# Mutating a minibinder against UPF0235 protein COA52_14510

The target was UPF0235 protein COA52_14510, from Alphaproteobacteria.

Target sequence: MAADDHSDLRLFIGDSRAFNLRVTPNASANKIKLDNGSGRVSTPNSPGDSSGKPDDEKILRIYVTCAPEDGKANKAVIKLLAKALGVPKSGLQVIRGHKSRTKTIAFL

Starting binder sequence: DFLEILKINRKIVADMLDDFEKGGKKASPKNIRFLKILLSNLDRLIPKLSKASSPKKYKKFLKENWDDEKDFAKSLKSQQAIIKSIKEEQ

Modelled complex:
């Protein structure tokens, strides 16, 4: 497989030791996709709009195979991130967006 | 043995943080923040694993932090890769 070296994931962590992500449930495989770290050049650029931040705030995209019922997706997301970041599951928690596809994960 | 890997990673992370903070070297704030997160996790995990002397305690440790040994090993490889990446950025 092309290198899924996730060593750059830490670049998405904000000052509050948390990061935002977009979850797609019912995917064909569990995976993490990073926005282009050198900028958002490959992002299909539909600027959000009313929150209108033209900045480079990035959101990780995470795909999980489980159904979208909350709890299942949250557990799958935590497990995938823990493995990729080299931290224990017990060191991560969902702090916002428990029932939303846009979630905020924090380190404990 | 996993415990020794955790201890090695802890020493590397601690030494790197000491070099960055006390040596006056410049380092990315995001990298320093992540190293502190790693150190905190390692300081919590090492005594728990060291005390998991029975199969029951070990299985509980794995379940709370990873699902099984395979996930544990992969997580440690990711941790080592991240540490190496940060080190190379100096």
């Amino acid at each position: 497989m092309a290198a899924d070296d996730h060593s750059d994931l830490r670049l998405f962590i904000g000052d509050s030791r948390a990061f935002n992500l977009r979850v797609t449930p019912n995917a064909s495989a569990n995976k993490i996709k990073l926005d282009n770290g050198s900028g958002r050049v490959s992002t299909p650029n539909s600027p959000g709009d009313s929150s209108g931040k033209p900045d480079d705030e990035k959101i990780l995209r995470i795909y999980v195979t489980c159904a979208p019922e909350d709890g299942k997706a949250n557990k799958a997301v935590i497990k995938l991130l823990a493995k990729a970041l080299g931290v224990p599951k017990s060191g991560l928690q969902v702090i916002r967006g428990h029932k939303s596809r846009t979630k905020t994960i924090a380190f404990l | 043995d996993f415990l020794e890997i955790l201890k090695i990673n802890r020493k590397i992370v601690a030494d790197m943080l000491d070099d960055f903070e006390k040596g006056g070297k410049k380092a990315s704030p995001k990298n320093i923040r992540f190293l502190k997160i790693l150190l905190s996790n390692l300081d919590r995990l090492i005594p728990k694993l060291s005390k998991a002397s029975s199969p029951k305690k070990y299985k509980k440790f794995l379940k709370e932090n990873w699902d099984d040994e395979k996930d544990f090993a992969k997580s440690l490889k990711s941790q080592q890769a991240i540490i190496k990446s940060i080190k190379e950025e100096q």

All structures and outcomes below were computed with a structural model, and none was verified by measurement.

## 1. F34L

In the starting design, which served as the parent, binder Phe34 on helix 2 packed against target Arg10, Ile13, Leu85 and Phe107. Replacing it with leucine was predicted to weaken binding greatly. The mutant could not be placed reliably on the target. Leucine is hydrophobic too, but it probably lacked the breadth of the ring needed to cover this patch.

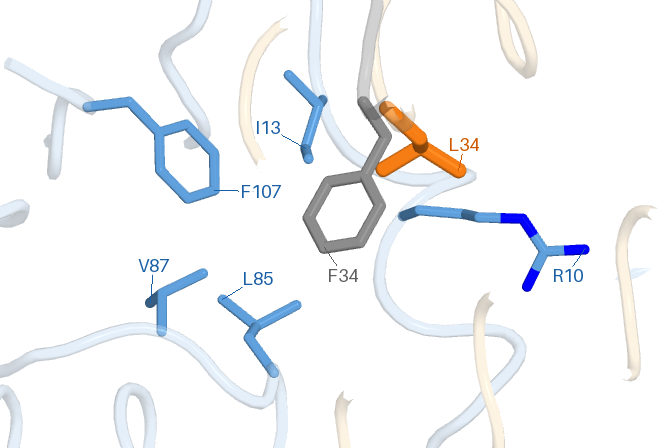
F34L overlaid on the parent's pose near target Arg10, Ile13, Leu85 and Phe107, with the old side chain in gray, the new one in orange and target residues in blue. Here and below, any dashes link polar atoms that lie close in one sampled model; the text goes by what most predictions agree on, which may be fewer bonds.

## 2. R33N

Binder Arg33, also on helix 2, lay against target Gly14, Asp15 and Arg17 and formed a salt bridge with Asp15. With asparagine there, predicted affinity was about the same, and the parent stayed. Asn33 still touched Asp15 and hydrogen-bonded to the backbone of target Gly14 and Ser16. These bonds may have made up for the lost charge pair.

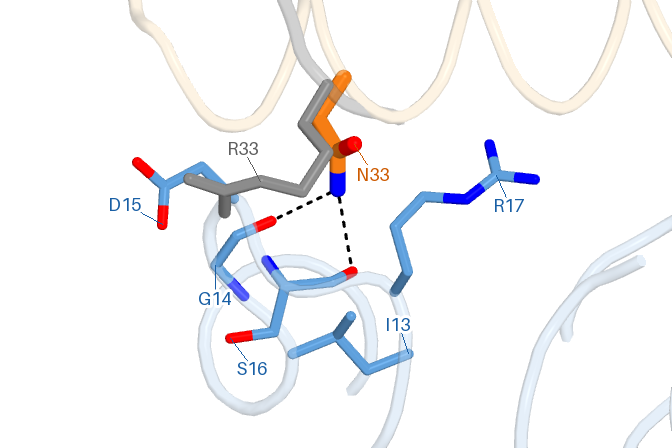
R33N beside target Gly14, Asp15, Ser16 and Arg17.

## 3. S85P

Binder Ser85 on helix 4 hydrogen-bonded to target Arg10. The predicted effect of proline was strongly negative. Pro85 made no lasting contact, and binder Arg33 lost its salt bridge to target Asp15. Proline has neither a hydroxyl nor a backbone NH, so it likely disturbed the helix as well as removing the bond.

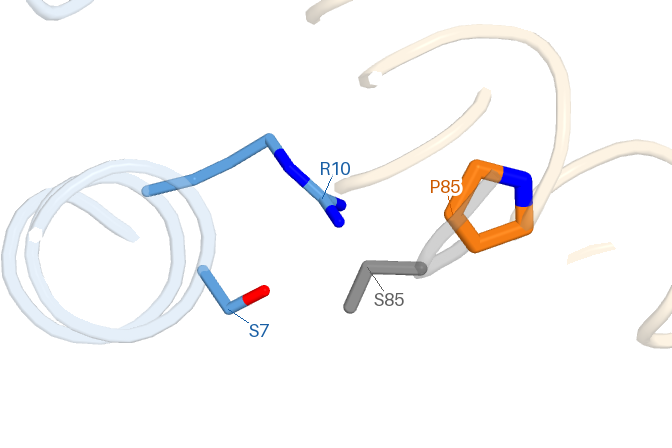
S85P near target Ser7 and Arg10.

## 4. F34R

This mutant put arginine in place of the binder ring that covered target Arg10, Ile13, Leu85 and Phe107. The modelled interaction got weaker. The binder adopted a different pose, with Arg34 resting on target Leu108 and hydrogen-bonding to its backbone. A positive charge was probably a poor match for a largely nonpolar patch bordered by an arginine.

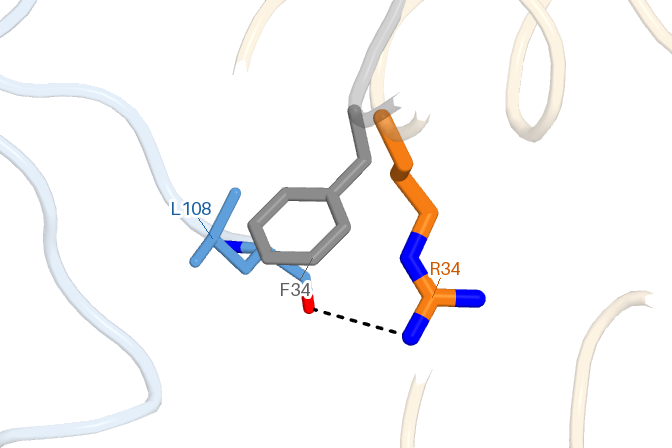
F34R and target Leu108, with the parent overlaid on the mutant's pose.

## 5. F34I/I37E

Binder Phe34 was changed together with Ile37, which sat one turn along helix 2 and packed on target Arg17 and Phe107. Predicted affinity was far lower, and no dependable pose emerged. Glutamate might in principle pair with Arg17, but the mutant gave up both an aromatic ring and a nonpolar neighbour of Phe107. The share of each mutation could not be separated.

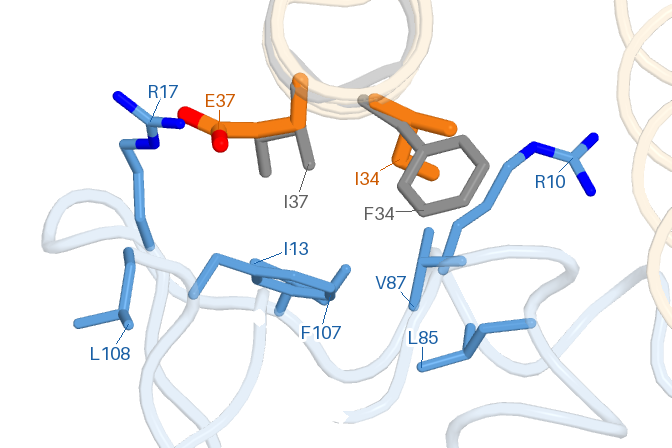
F34I/I37E overlaid on the parent's pose near target Arg10, Ile13, Arg17, Leu85 and Phe107.

## 6. W66Y

Binder Trp66 on helix 3 packed on target Pro88. Tyrosine was predicted to be advantageous, and this mutant became the parent. Tyr66 kept the contact with Pro88, a common pairing for aromatic rings. Elsewhere, binder Asn31 gained packing on target Arg10 and binder Arg33 bonded to the backbone of target Ile13, while binder Phe34 lost touch with target Phe107. The smaller ring may have let the binder settle differently, though the contacts gave no clear explanation.

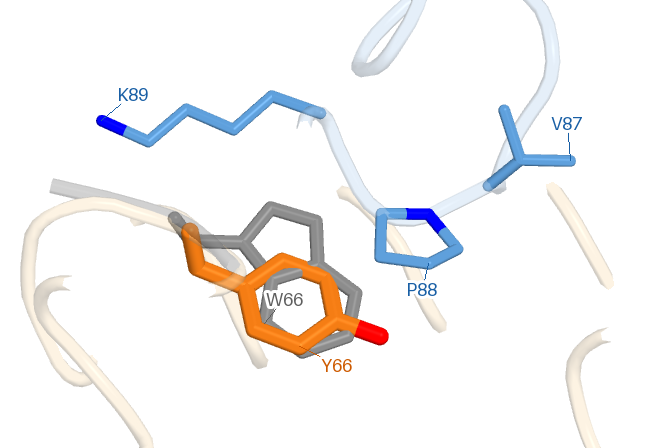
W66Y beside target Val87, Pro88 and Lys89.

## 7. N31S

Binder Asn31 on helix 2 both packed against target Arg10 and hydrogen-bonded to it. Serine was predicted to be tolerated but brought no gain, so it was not kept. Ser31 preserved the hydrogen bond without the packing, suggesting that either small polar side chain could serve.

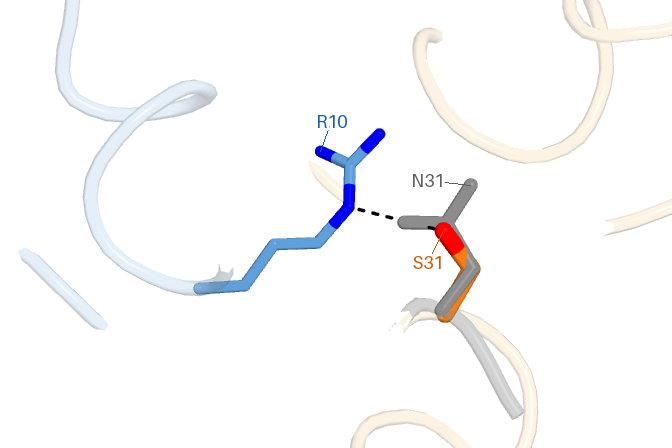
N31S next to target Arg10.

## 8. R44Q/I86K

Binder Arg44 on helix 2 hydrogen-bonded to target Ser90, and binder Ile86 on helix 4 packed on target Arg10. Together, the mutations were predicted to be severely damaging. The model found no convincing arrangement for the complex. The shorter glutamine may have fallen short of Ser90, and lysine may have been repelled by Arg10, but neither was tested alone.

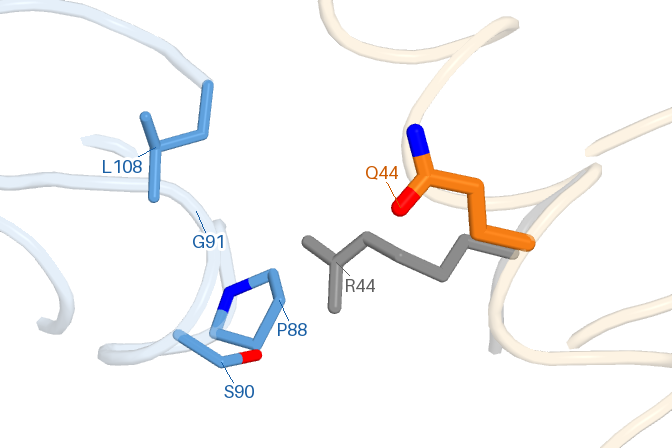
R44Q near target Pro88, Ser90, Gly91 and Leu108.

## 9. F34W/Y66V

Two binder aromatics were replaced: Phe34, then touching target Arg10, Ile13 and Leu85, and Tyr66, on target Pro88. The modelled interaction got much weaker. Its geometry also became uncertain. Tryptophan could have been too bulky for the first site, valine too short for the second, or both.

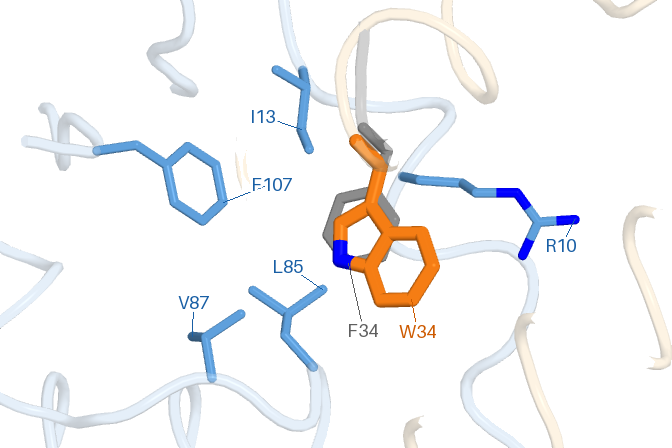
F34W overlaid on the parent's pose near target Arg10, Ile13, Leu85 and Phe107.

## 10. R33N/S75I

Binder Arg33 lay along target Gly14, Asp15 and Arg17, with a salt bridge to Asp15 and hydrogen bonds to the Ile13 and Gly14 backbone. Binder Ser75 on helix 4 only grazed target Ala82, Lys83, Gly86 and Val87. The pair of mutations was predicted to strengthen binding, and both were carried forward.

Asn33 again bonded to the backbone of target Gly14 and Ser16, while Ile75 packed on target Ala82, Gly86 and Val87. Binder Lys30 lost its hydrogen bonds to the backbone of target Leu11 and Ile13. Since R33N alone had been neutral in an earlier parent, the gain probably came from isoleucine covering a nonpolar surface that serine hardly reached.

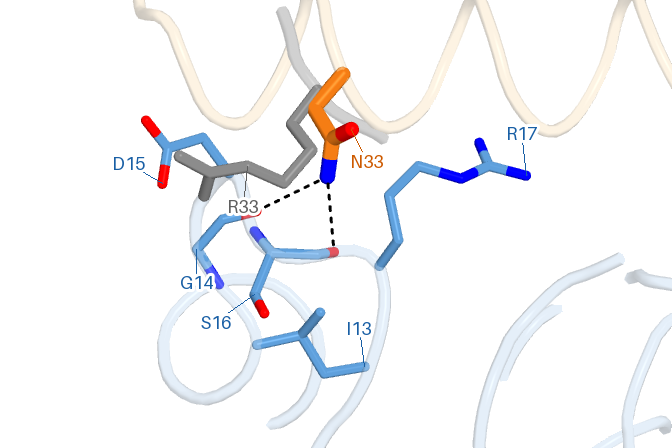
R33N beside the target segment from Ile13 to Arg17.

## 11. N33K/E64S

Binder Asn33 held the backbone of target Gly14 and Ser16, whereas binder Glu64 on helix 3 just brushed target Ser90. Predicted affinity fell with this pair. Ser64 remained marginal, and Lys33 lay against target Gly14, Asp15 and Arg17 with neither backbone hydrogen bonds nor a salt bridge. Both arginine and asparagine had made polar links here, so their absence was a plausible cause, although E64S may have contributed.

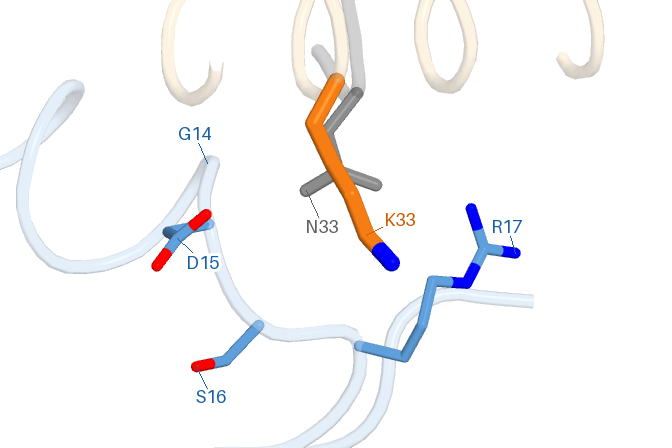
N33K beside target Gly14, Asp15, Ser16 and Arg17.

## 12. K30A

Binder Lys30 on helix 2 by now only packed on target Leu11 and Gly14. Trimming it to alanine had a positive predicted effect, and the mutant became the parent. Ala30 kept both contacts. On helix 4, binder Asp71 gained a salt bridge to target Lys83, and binder Ile82 exchanged target Arg10 for His6. A helix-favoring methyl group apparently supplied the packing without the cost of confining a long, charged side chain.

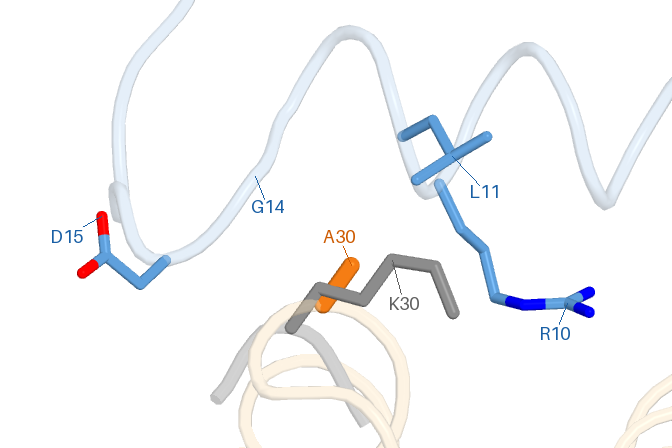
K30A near target Arg10, Leu11, Gly14 and Asp15.

## 13. I75A/Q79R

Binder Ile75 covered target Ala82, Lys83, Gly86 and Val87. One turn away, binder Gln79 packed on target Gly86 and hydrogen-bonded to its backbone. The double mutant was predicted to bind far more weakly. Arg79 retained the hydrogen bond but not the packing, and Ala75 made only a faint contact with Gly86. This fitted the idea that position 75 needed nonpolar bulk, although the arginine could also have been responsible.

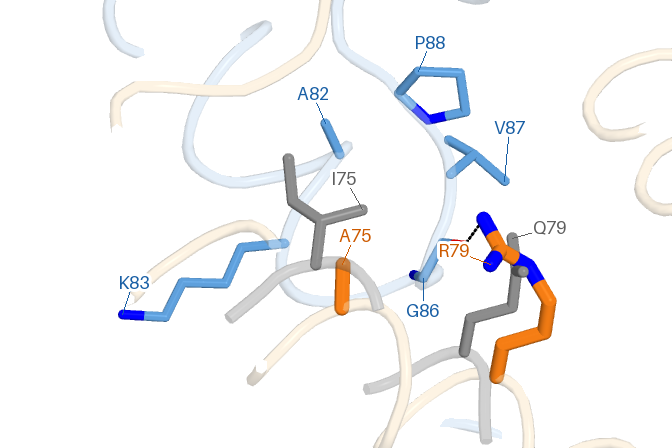
I75A/Q79R facing target Ala82, Lys83, Gly86 and Val87.

## 14. N65D/D71M

Binder Asn65 on helix 3 made a backbone-to-backbone hydrogen bond with target Lys89, and both bonded to and packed on target Ser90. Binder Asp71 formed salt bridges with target Lys79 and Lys83. The modelled interaction was essentially unchanged, and the parent was retained. Asp65 kept the old contacts and added a backbone bond to Ser90, while Met71 packed on Lys83 without either salt bridge. Those charge pairs may have been worth little, or a gain at one position may have masked a loss at the other.

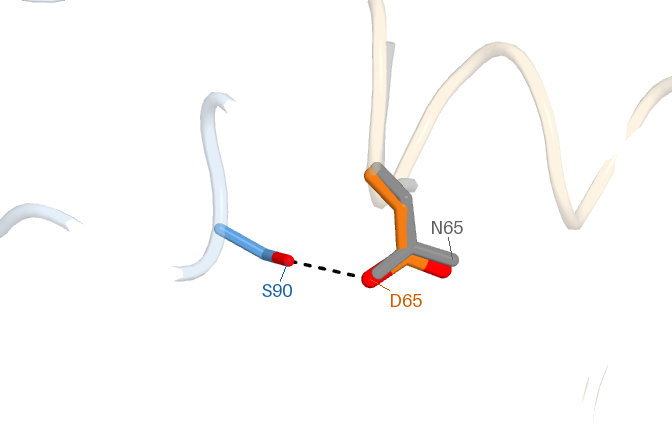
N65D next to target Ser90.

## 15. P29S

Binder Pro29 on helix 2 had only a glancing contact with target Gly14. Serine left predicted affinity about level and was not adopted. Ser29 gained a hydrogen bond to target Asp15, while binder Glu89 lost one to target Ser7. A bond at the edge of the interface probably added little, since water can satisfy the same groups.

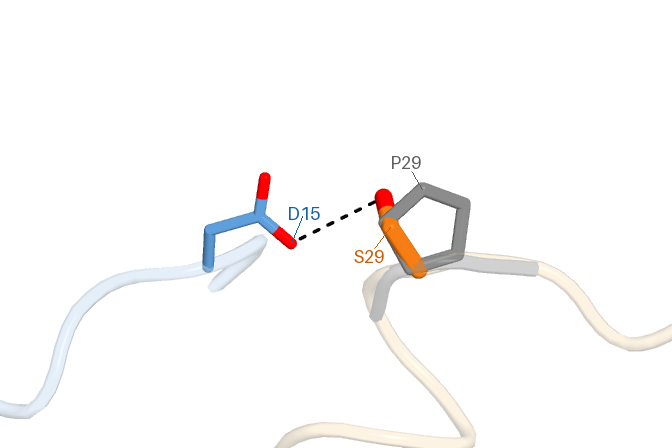
P29S near target Asp15.

## 16. D67Q

Binder Asp67, in the loop between helices 3 and 4, packed on target Lys89 and formed a salt bridge with it. Glutamine was predicted to weaken binding sharply. The pose shifted, with Gln67 touching target Ile95 and bonding to its backbone. The salt bridges from binder Asp67 to target Lys89 and from binder Asp71 to target Lys83 both disappeared. The negative charge had likely helped hold this loop against a lysine-rich part of the target.

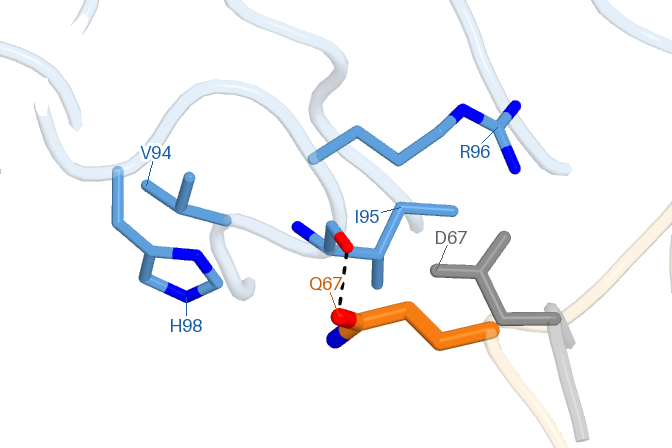
D67Q near target Val94, Ile95, Arg96 and His98, with the parent overlaid on the mutant's pose.

## The best design and what the target favored

Mutant 12, carrying K30A/R33N/W66Y/S75I, was the best overall. Its predicted affinity was far higher than that of the starting design, and its interface was modelled with confidence.

Final binder sequence: DFLEILKINRKIVADMLDDFEKGGKKASPANINFLKILLSNLDRLIPKLSKASSPKKYKKFLKENYDDEKDFAKILKSQQAIIKSIKEEQ

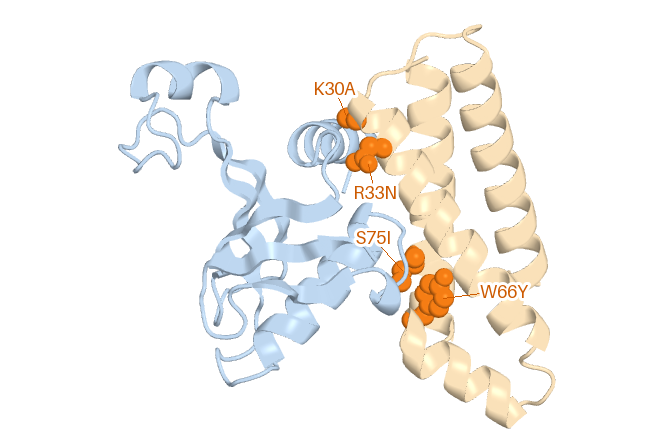
The final complex, with the target in pale blue, the binder in pale orange and the side chains that differ from the start as orange spheres.

The predictions favored a set of well-fitted nonpolar contacts. Binder Phe34 ended up against target His6, Arg10, Leu85 and Phe107, and every mutant that replaced it fared worse. Target Pro88 was better served by tyrosine than tryptophan at binder position 66. The surface around target Ala82, Gly86 and Val87 appeared to want a bulky hydrophobe such as Ile75, while alanine suited binder position 30 against target Leu11 and Gly14.

Among polar contacts, the predictions most clearly favored an acidic residue at binder position 67, facing target Lys89. Position 33 accepted asparagine or arginine, each making polar links to the target loop around Asp15, and position 31 accepted asparagine or serine opposite target Arg10. Binder Ile37, Arg44, Gln79 and Ile86 were changed only in unfavorable pairs, so keeping them was the cautious choice. The changes to avoid, by these predictions, were replacing Phe34, neutralizing Asp67, putting proline at position 85 in helix 4 and, probably, shrinking Ile75.